The target was an immunity protein 35 domain-containing protein from Streptomyces.

Target sequence: MLTKEVAFSQAEQFLAEKSKEWGEEGALRLDKENSFSDGDTLIALYNTIAYLDHGDEKQRLGGNMPIGVDMRTGTCRLLSFEEVLEYMNKGLIQ

Starting minibinder sequence: GEIELFKKLTIVARELAKKISEDETFDVSVIVTDDDGNEVEVTRTLFVEKKEDEGNFRYKILDQ

Folding the sequences together gives this model.
Amino acid sequence: MLTKEVAFSQAEQFLAEKSKEWGEEGALRLDKENSFSDGDTLIALYNTIAYLDHGDEKQRLGGNMPIGVDMRTGTCRLLSFEEVLEYMNKGLIQ
Amino acid sequence: GEIELFKKLTIVARELAKKISEDETFDVSVIVTDDDGNEVEVTRTLFVEKKEDEGNFRYKILDQ
């Protein structure tokens, strides 16, 4: 089992790779404060630095599927919309 | 409230993202329940981004 710190590090690497693929390198960071665990999965949220650190509401992303980190293996994936909708219905994602 | 609004906008933005061929702006209206239990219509201008990753889309609210 990974520690939470190591799992967040895996999520940071995954986000960096995805940010490059999306043409958004350097614009996004993890929202660790609002991230949470569900069983053996860390649900790592992320958004723009402009929104998270500077309050720029116009840069707040919606539709950005969170990163799921399997705490057993360190494997990262984007959640499906159906998974996200379930968390939104539980009040765990806004 | 805000959580309900964001959820409904996300659902609409996902459907819009399936239909667009390039980034596009939409005026979107949804009905939400306010703190008093009243249903109110809320309109927002969304910038919806075409993303190539399967299942991943993006939007921003331009007028909040």
């Amino acid at each position: 089992m990974l520690t939470k710190e190591v799992a967040f590090s895996q999520a940071e690497q995954f986000l960096a790779e995805k940010s490059k693929e999306w043409g958004e390198e350097g614009a996004l960071r993890l929202d660790k404060e609002n991230s949470f665990s569900d069983g053996d999965t860390l649900i790592a949220l992320y958004n723009t630095i402009a929104y998270l650190d500077h309050g720029d509401e116009k840069q707040r992303l919606g539709g950005n599927m969170p990163i799921g980190v399997d705490m057993r293996t360190g494997t990262c994936r984007l959640l499906s919309f159906e998974e996200v909708l379930e968390y939104m219905n539980k009040g765990l994602i806004q | 409230g805000e959580i309900e609004l964001f959820k409904k906008l996300t659902i609409v933005a996902r459907e819009l993202a399936k239909k667009i061929s390039e980034d596009e702006t939409f005026d979107v209206s949804v009905i939400v329940t306010d703190d008093d239990g009243n249903e109110v219509e809320v309109t927002r201008t969304l910038f919806v981004e075409k993303k190539e990753d399967e299942g991943n889309f993006r939007y921003k609210i331009l007028d909040q």

All structures and binding effects described here were predicted by computation, and none was measured.

## Mutant 1: R58V

Binder R58, on strand 3, lay against target W22, L61 and N64 and formed a salt bridge with E24. With valine there, predicted binding was far weaker, and the starting design was retained. The mutant could not be placed reliably on the target. A short, branched side chain probably could not reach across the surface that arginine had covered.

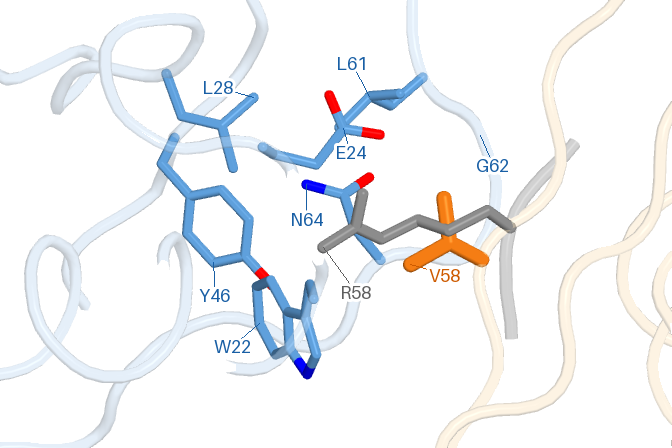
R58V is shown with the old side chain in gray, the new one in orange, and target W22, E24, L28, Y46, L61, G62 and N64 in blue. Only one of the repeated predictions is pictured each time, with dashes for its possible hydrogen bonds; a bond that most other predictions lack is treated as absent in the text.

## Mutant 2: I61W

Tryptophan replaced binder I61, a strand 3 residue that only grazed target E57 and K58. The mutant was predicted to bind far worse and was dropped. No dependable complex emerged, and the faint original contacts did not explain the loss, although a large ring may have been hard to accommodate.

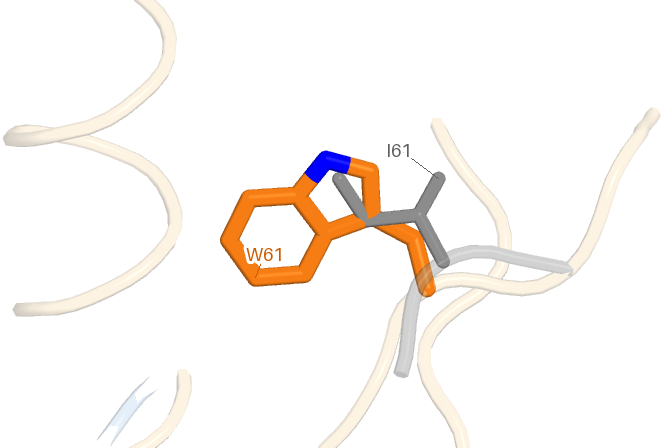
I61W is laid onto the earlier design's pose, with no target residue close enough to draw.

## Mutant 3: F6R

In binder helix 1, F6 rested against target R60 and Q94. Arginine here made the design more likely to bind, by the model, and F6R was carried forward. R6 kept both contacts despite the nearby positive charge of target R60. Its long chain may have preserved the packing while its tip better suited these polar surroundings.

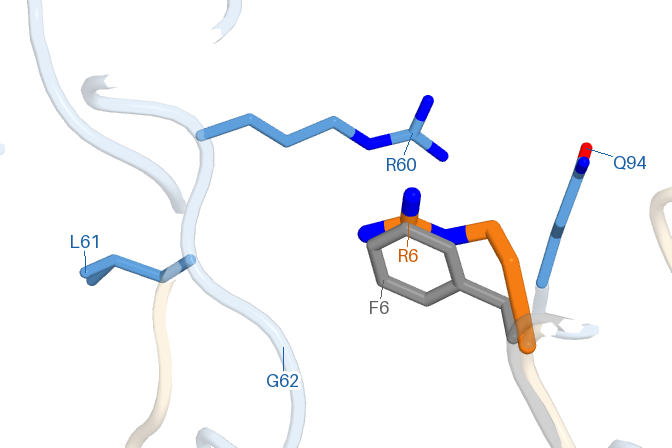
F6R is shown beside target R60, L61, G62 and Q94.

## Mutant 4: V42K

Binder V42, on strand 2, had no lasting contact with the target. Changing it to lysine left predicted binding about the same, and the substitution was not kept. K42 found no steady partner either, as expected for a position outside the interface.

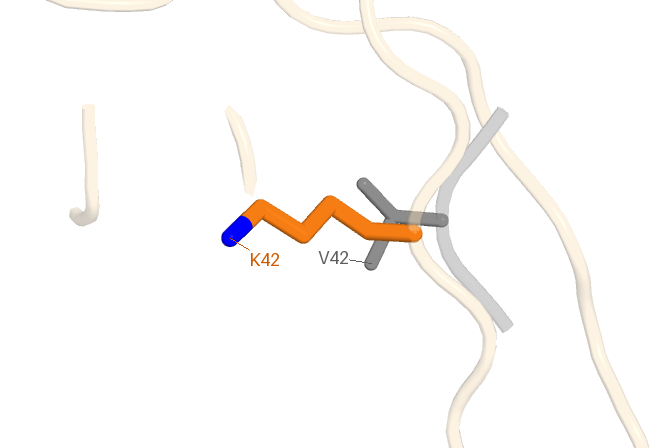
V42K is shown with no target residue within drawing range.

## Mutant 5: I11E

Glutamate replaced binder I11, which leaned on target L85 from helix 1. The mutant was predicted to bind about as well as the best design so far and was set aside. E11 still met L85, and binder Q64 gained a hydrogen bond to the backbone of target E57. Glutamate's methylene groups may have supplied enough nonpolar contact.

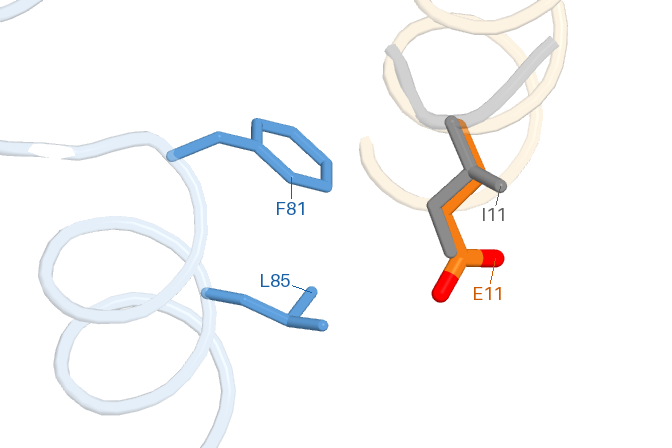
I11E is shown with target F81 and L85.

## Mutant 6: K60E

Binder K60, on strand 3, hydrogen-bonded to target Q59 and lay along Q59 and L61. Reversing its charge made the design far less likely to bind, by the model, so lysine stayed. The mutant had no well-defined bound position. The shorter, acidic side chain probably could not reproduce lysine's combination of reach and hydrogen-bond donation.

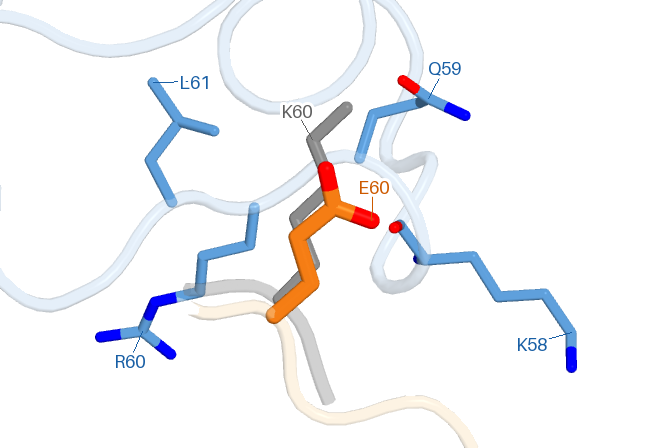
K60E is shown with target K58, Q59, R60 and L61.

## Mutant 7: K7R

From helix 1, binder K7 touched target L85 and M88 and hydrogen-bonded to N89. Arginine made little difference to predicted binding and was not adopted. R7 retained only the M88 contact, suggesting that the others were dispensable.

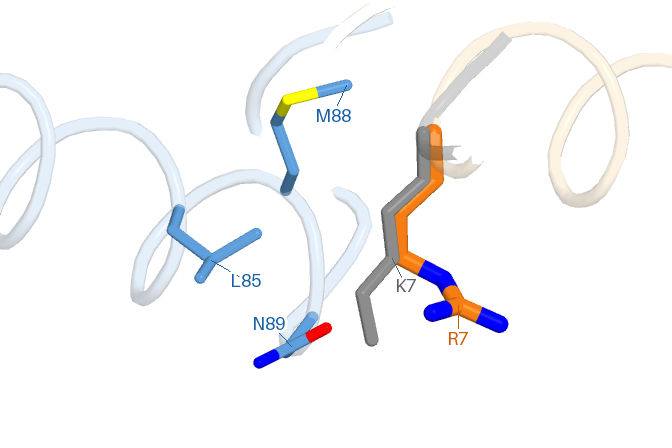
K7R is shown with target L85, M88 and N89.

## Mutant 8: F57I

Isoleucine replaced binder F57, whose ring extended from strand 3 to target G63, M65 and F81. Predicted binding was essentially unchanged, and phenylalanine stayed. I57 merely brushed target G62, G63 and N64. Binder D53 lost its hydrogen bond to target W22 but also escaped the like charge of E21. Those changes may have offset each other, and the ring itself appeared nonessential.

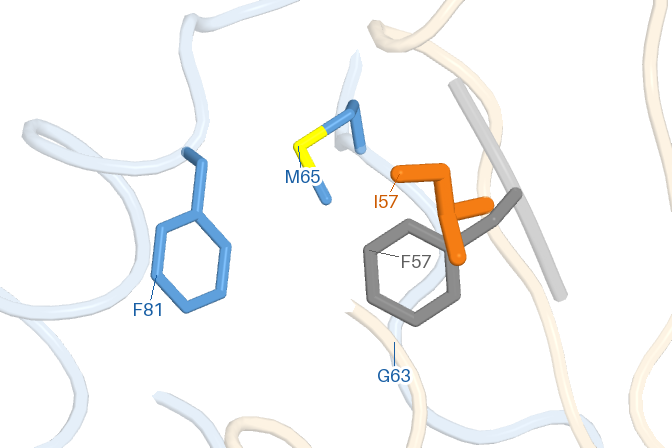
F57I is shown with target G63, M65 and F81.

## Mutant 9: K7Q

Binder K7, the neighbor of target L85, M88 and N89, was changed to glutamine. The mutant was about as likely to bind, by the model, and was not carried forward. Q7 kept the M88 contact and the N89 hydrogen bond, so a positive charge seemed unnecessary here.

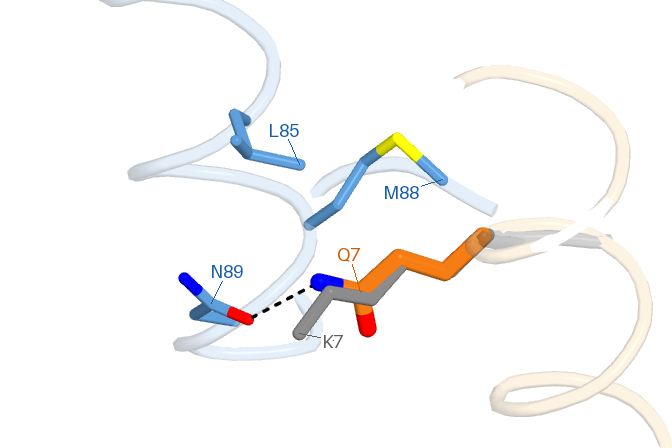
K7Q is shown beside target L85, M88 and N89.

## Mutant 10: I11W

Tryptophan took the place of binder I11 against target L85. Predicted binding was much weaker, and isoleucine was retained. W11 touched target F81 as well as L85, and binder Q64 hydrogen-bonded to the backbone of target E57. These added contacts did not explain the decline. Since glutamate had been tolerated, the ring's bulk may have disturbed the seating of helix 1.

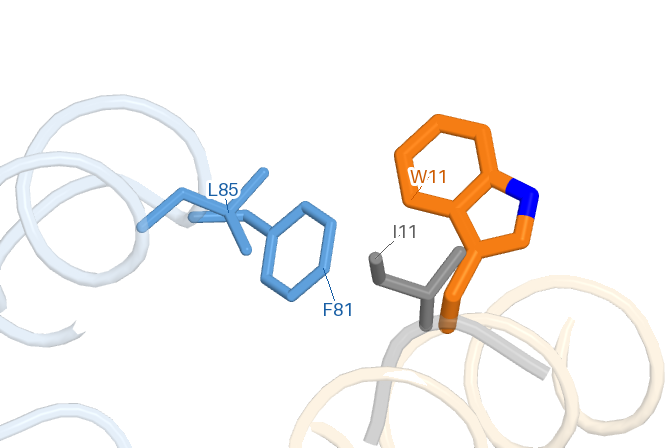
I11W is shown with target F81 and L85.

## Mutant 11: Y59F

Binder Y59, on strand 3, covered target G62 and G63 and made a backbone-to-backbone hydrogen bond with G62. Without its hydroxyl, the design was predicted to bind about equally well, and tyrosine stayed. F59 preserved the bond and the packing at G62. Elsewhere, binder R6 gained a hydrogen bond to the backbone of target L61, while binder D53 lost its bond to target W22 and binder R58 its contact with target N64. The hydroxyl apparently contributed little.

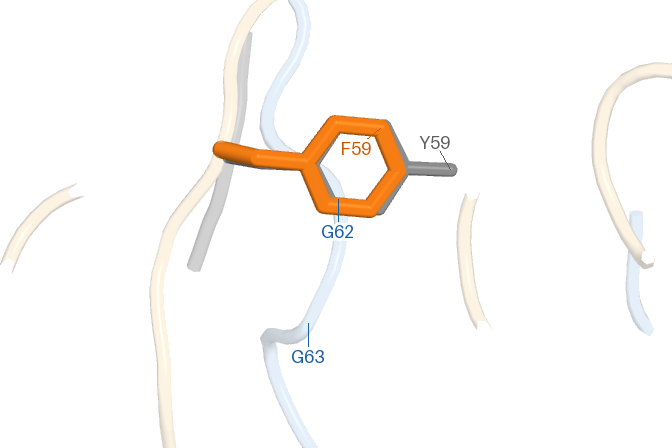
Y59F is shown with target G62 and G63.

## Mutant 12: Y59Q

Glutamine replaced the same binder tyrosine over target G62 and G63. This mutant was predicted to bind much worse and was discarded. Its placement on the target was uncertain. Taken with Y59F, the result suggested that a flat ring mattered, perhaps because glycines leave their backbone exposed for it to lie on.

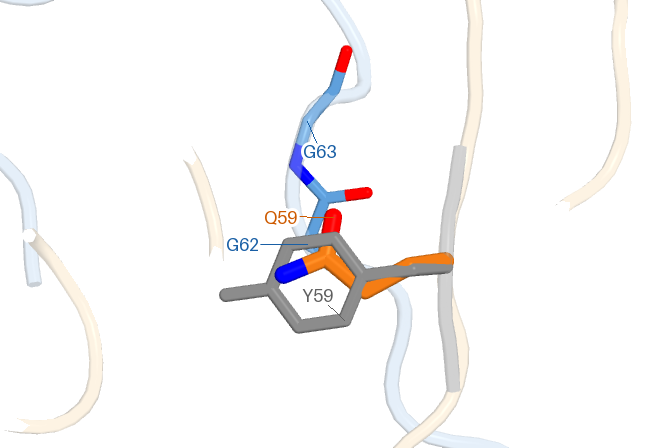
Y59Q is shown beside target G62 and G63.

## Mutant 13: R58F

In the best design so far, binder R58 formed a salt bridge with target E24 and touched L61 and N64. With phenylalanine, predicted binding was stronger, and R58F joined F6R. The ring nestled against target W22, L61, G63 and N64. Binder N56 gained a hydrogen bond to the backbone of target M65, and the backbones of binder F57 and target G63 became bonded. Binder I11 lost target L85, and binder K51 lost its own salt bridge with E24. Filling this partly hydrophobic site, which valine probably could not do, seemed worth more than charge pairing.

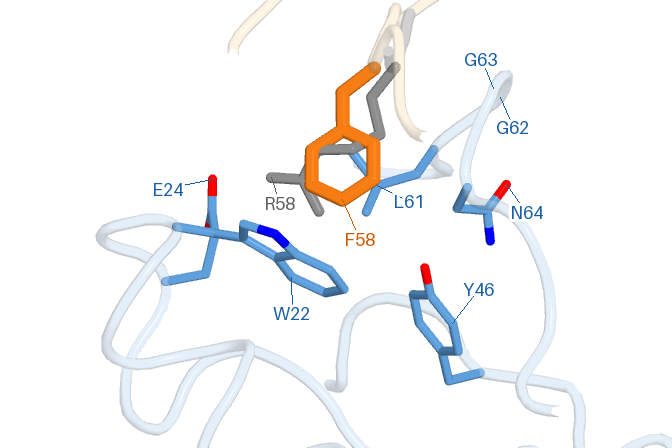
R58F is shown among target W22, E24, Y46, L61, G62, G63 and N64.

## Mutant 14: I61Y

Binder I61, still only skimming target E57 and K58, was changed to tyrosine. The mutant was far less likely to bind, by the model, and was dropped. Y61 hardly reached target K58. Binder T10 and I11 gained contact with target F81, and I11 with L85, but binder I3, F58 and K60 lost their packing against target Q94, G63 and Q59, respectively. A large ring here may have shifted the binder's overall fit, consistent with I61W.

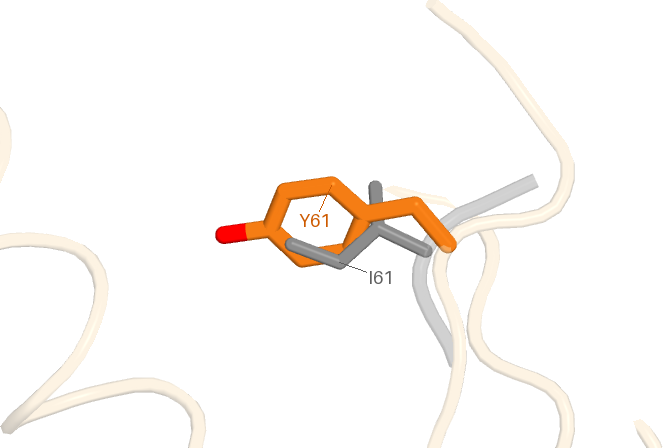
I61Y is shown with no target residue near enough to draw.

## Mutant 15: E52D

Binder E52, a loop residue with no persistent target contact, was shortened to aspartate. The mutant was predicted to bind better and became the best design so far. D52 hydrogen-bonded to target W22, while binder K51, T10 and I11 gained packing against target W22, F81 and L85, respectively. The hydrogen bonds that binder N56 and F57 had gained with R58F disappeared, as did the contact of F57 with target M65. The shorter side chain may have let the loop settle around W22, though so broad a rearrangement left the cause uncertain.

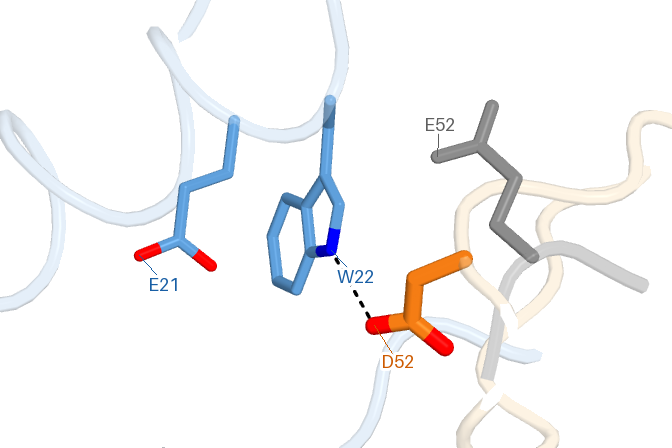
E52D is shown with target E21 and W22.

## Mutant 16: Q64H

Histidine replaced the binder's C-terminal Q64, which made glancing contact with target E57. Predicted binding stayed about the same, and glutamine was kept. H64 met E57 just as lightly, suggesting that this position contributed little.

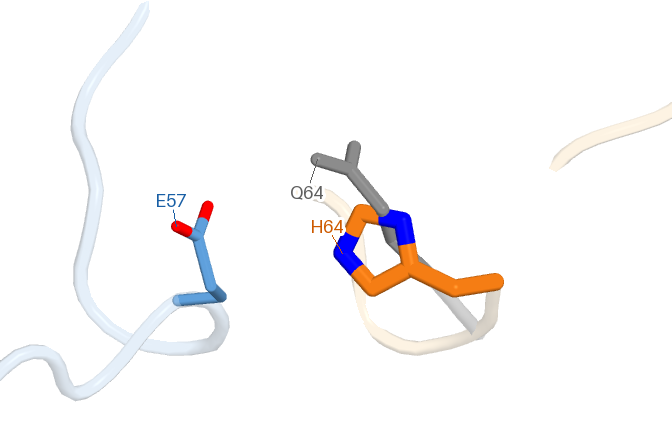
Q64H is shown with target E57.

## What the predictions favored

The best design overall carried F6R/E52D/R58F. It was predicted to bind far better than the starting design, and its interface was modelled with confidence.

Final sequence: GEIELRKKLTIVARELAKKISEDETFDVSVIVTDDDGNEVEVTRTLFVEKKDDEGNFFYKILDQ

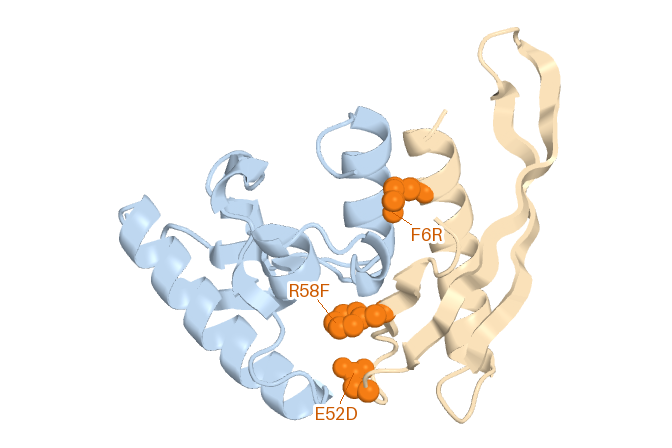
The whole final complex is shown with the target in pale blue, the binder in pale orange and the side chains that differ from the start as orange spheres.

The predictions favored an interface centered on binder strand 3. Position 58 did best with phenylalanine, which finally sat among target W22, E24, L28, Y46, L61 and N64. Position 59 called for an aromatic ring, tyrosine or phenylalanine, with its backbone bonded to target G62. Position 60 favored lysine along target Q59 and L61.

Around this core, the model preferred aspartate at binder position 52, bonded to target W22, and arginine at position 6, against target R60. Helix 1 also covered target F81, L85 and M88, with looser requirements: binder position 7 accepted lysine, arginine or glutamine, and position 11 isoleucine or glutamate. The substitutions tried at binder positions 42, 57 and 64 made little difference.

The predictions argued against valine at binder position 58, glutamine in place of the ring at 59, glutamate at 60, large aromatics at 61 and tryptophan at 11. Aromatic side chains thus seemed most useful where the target offered them a seat, beside W22 and over its loop glycines.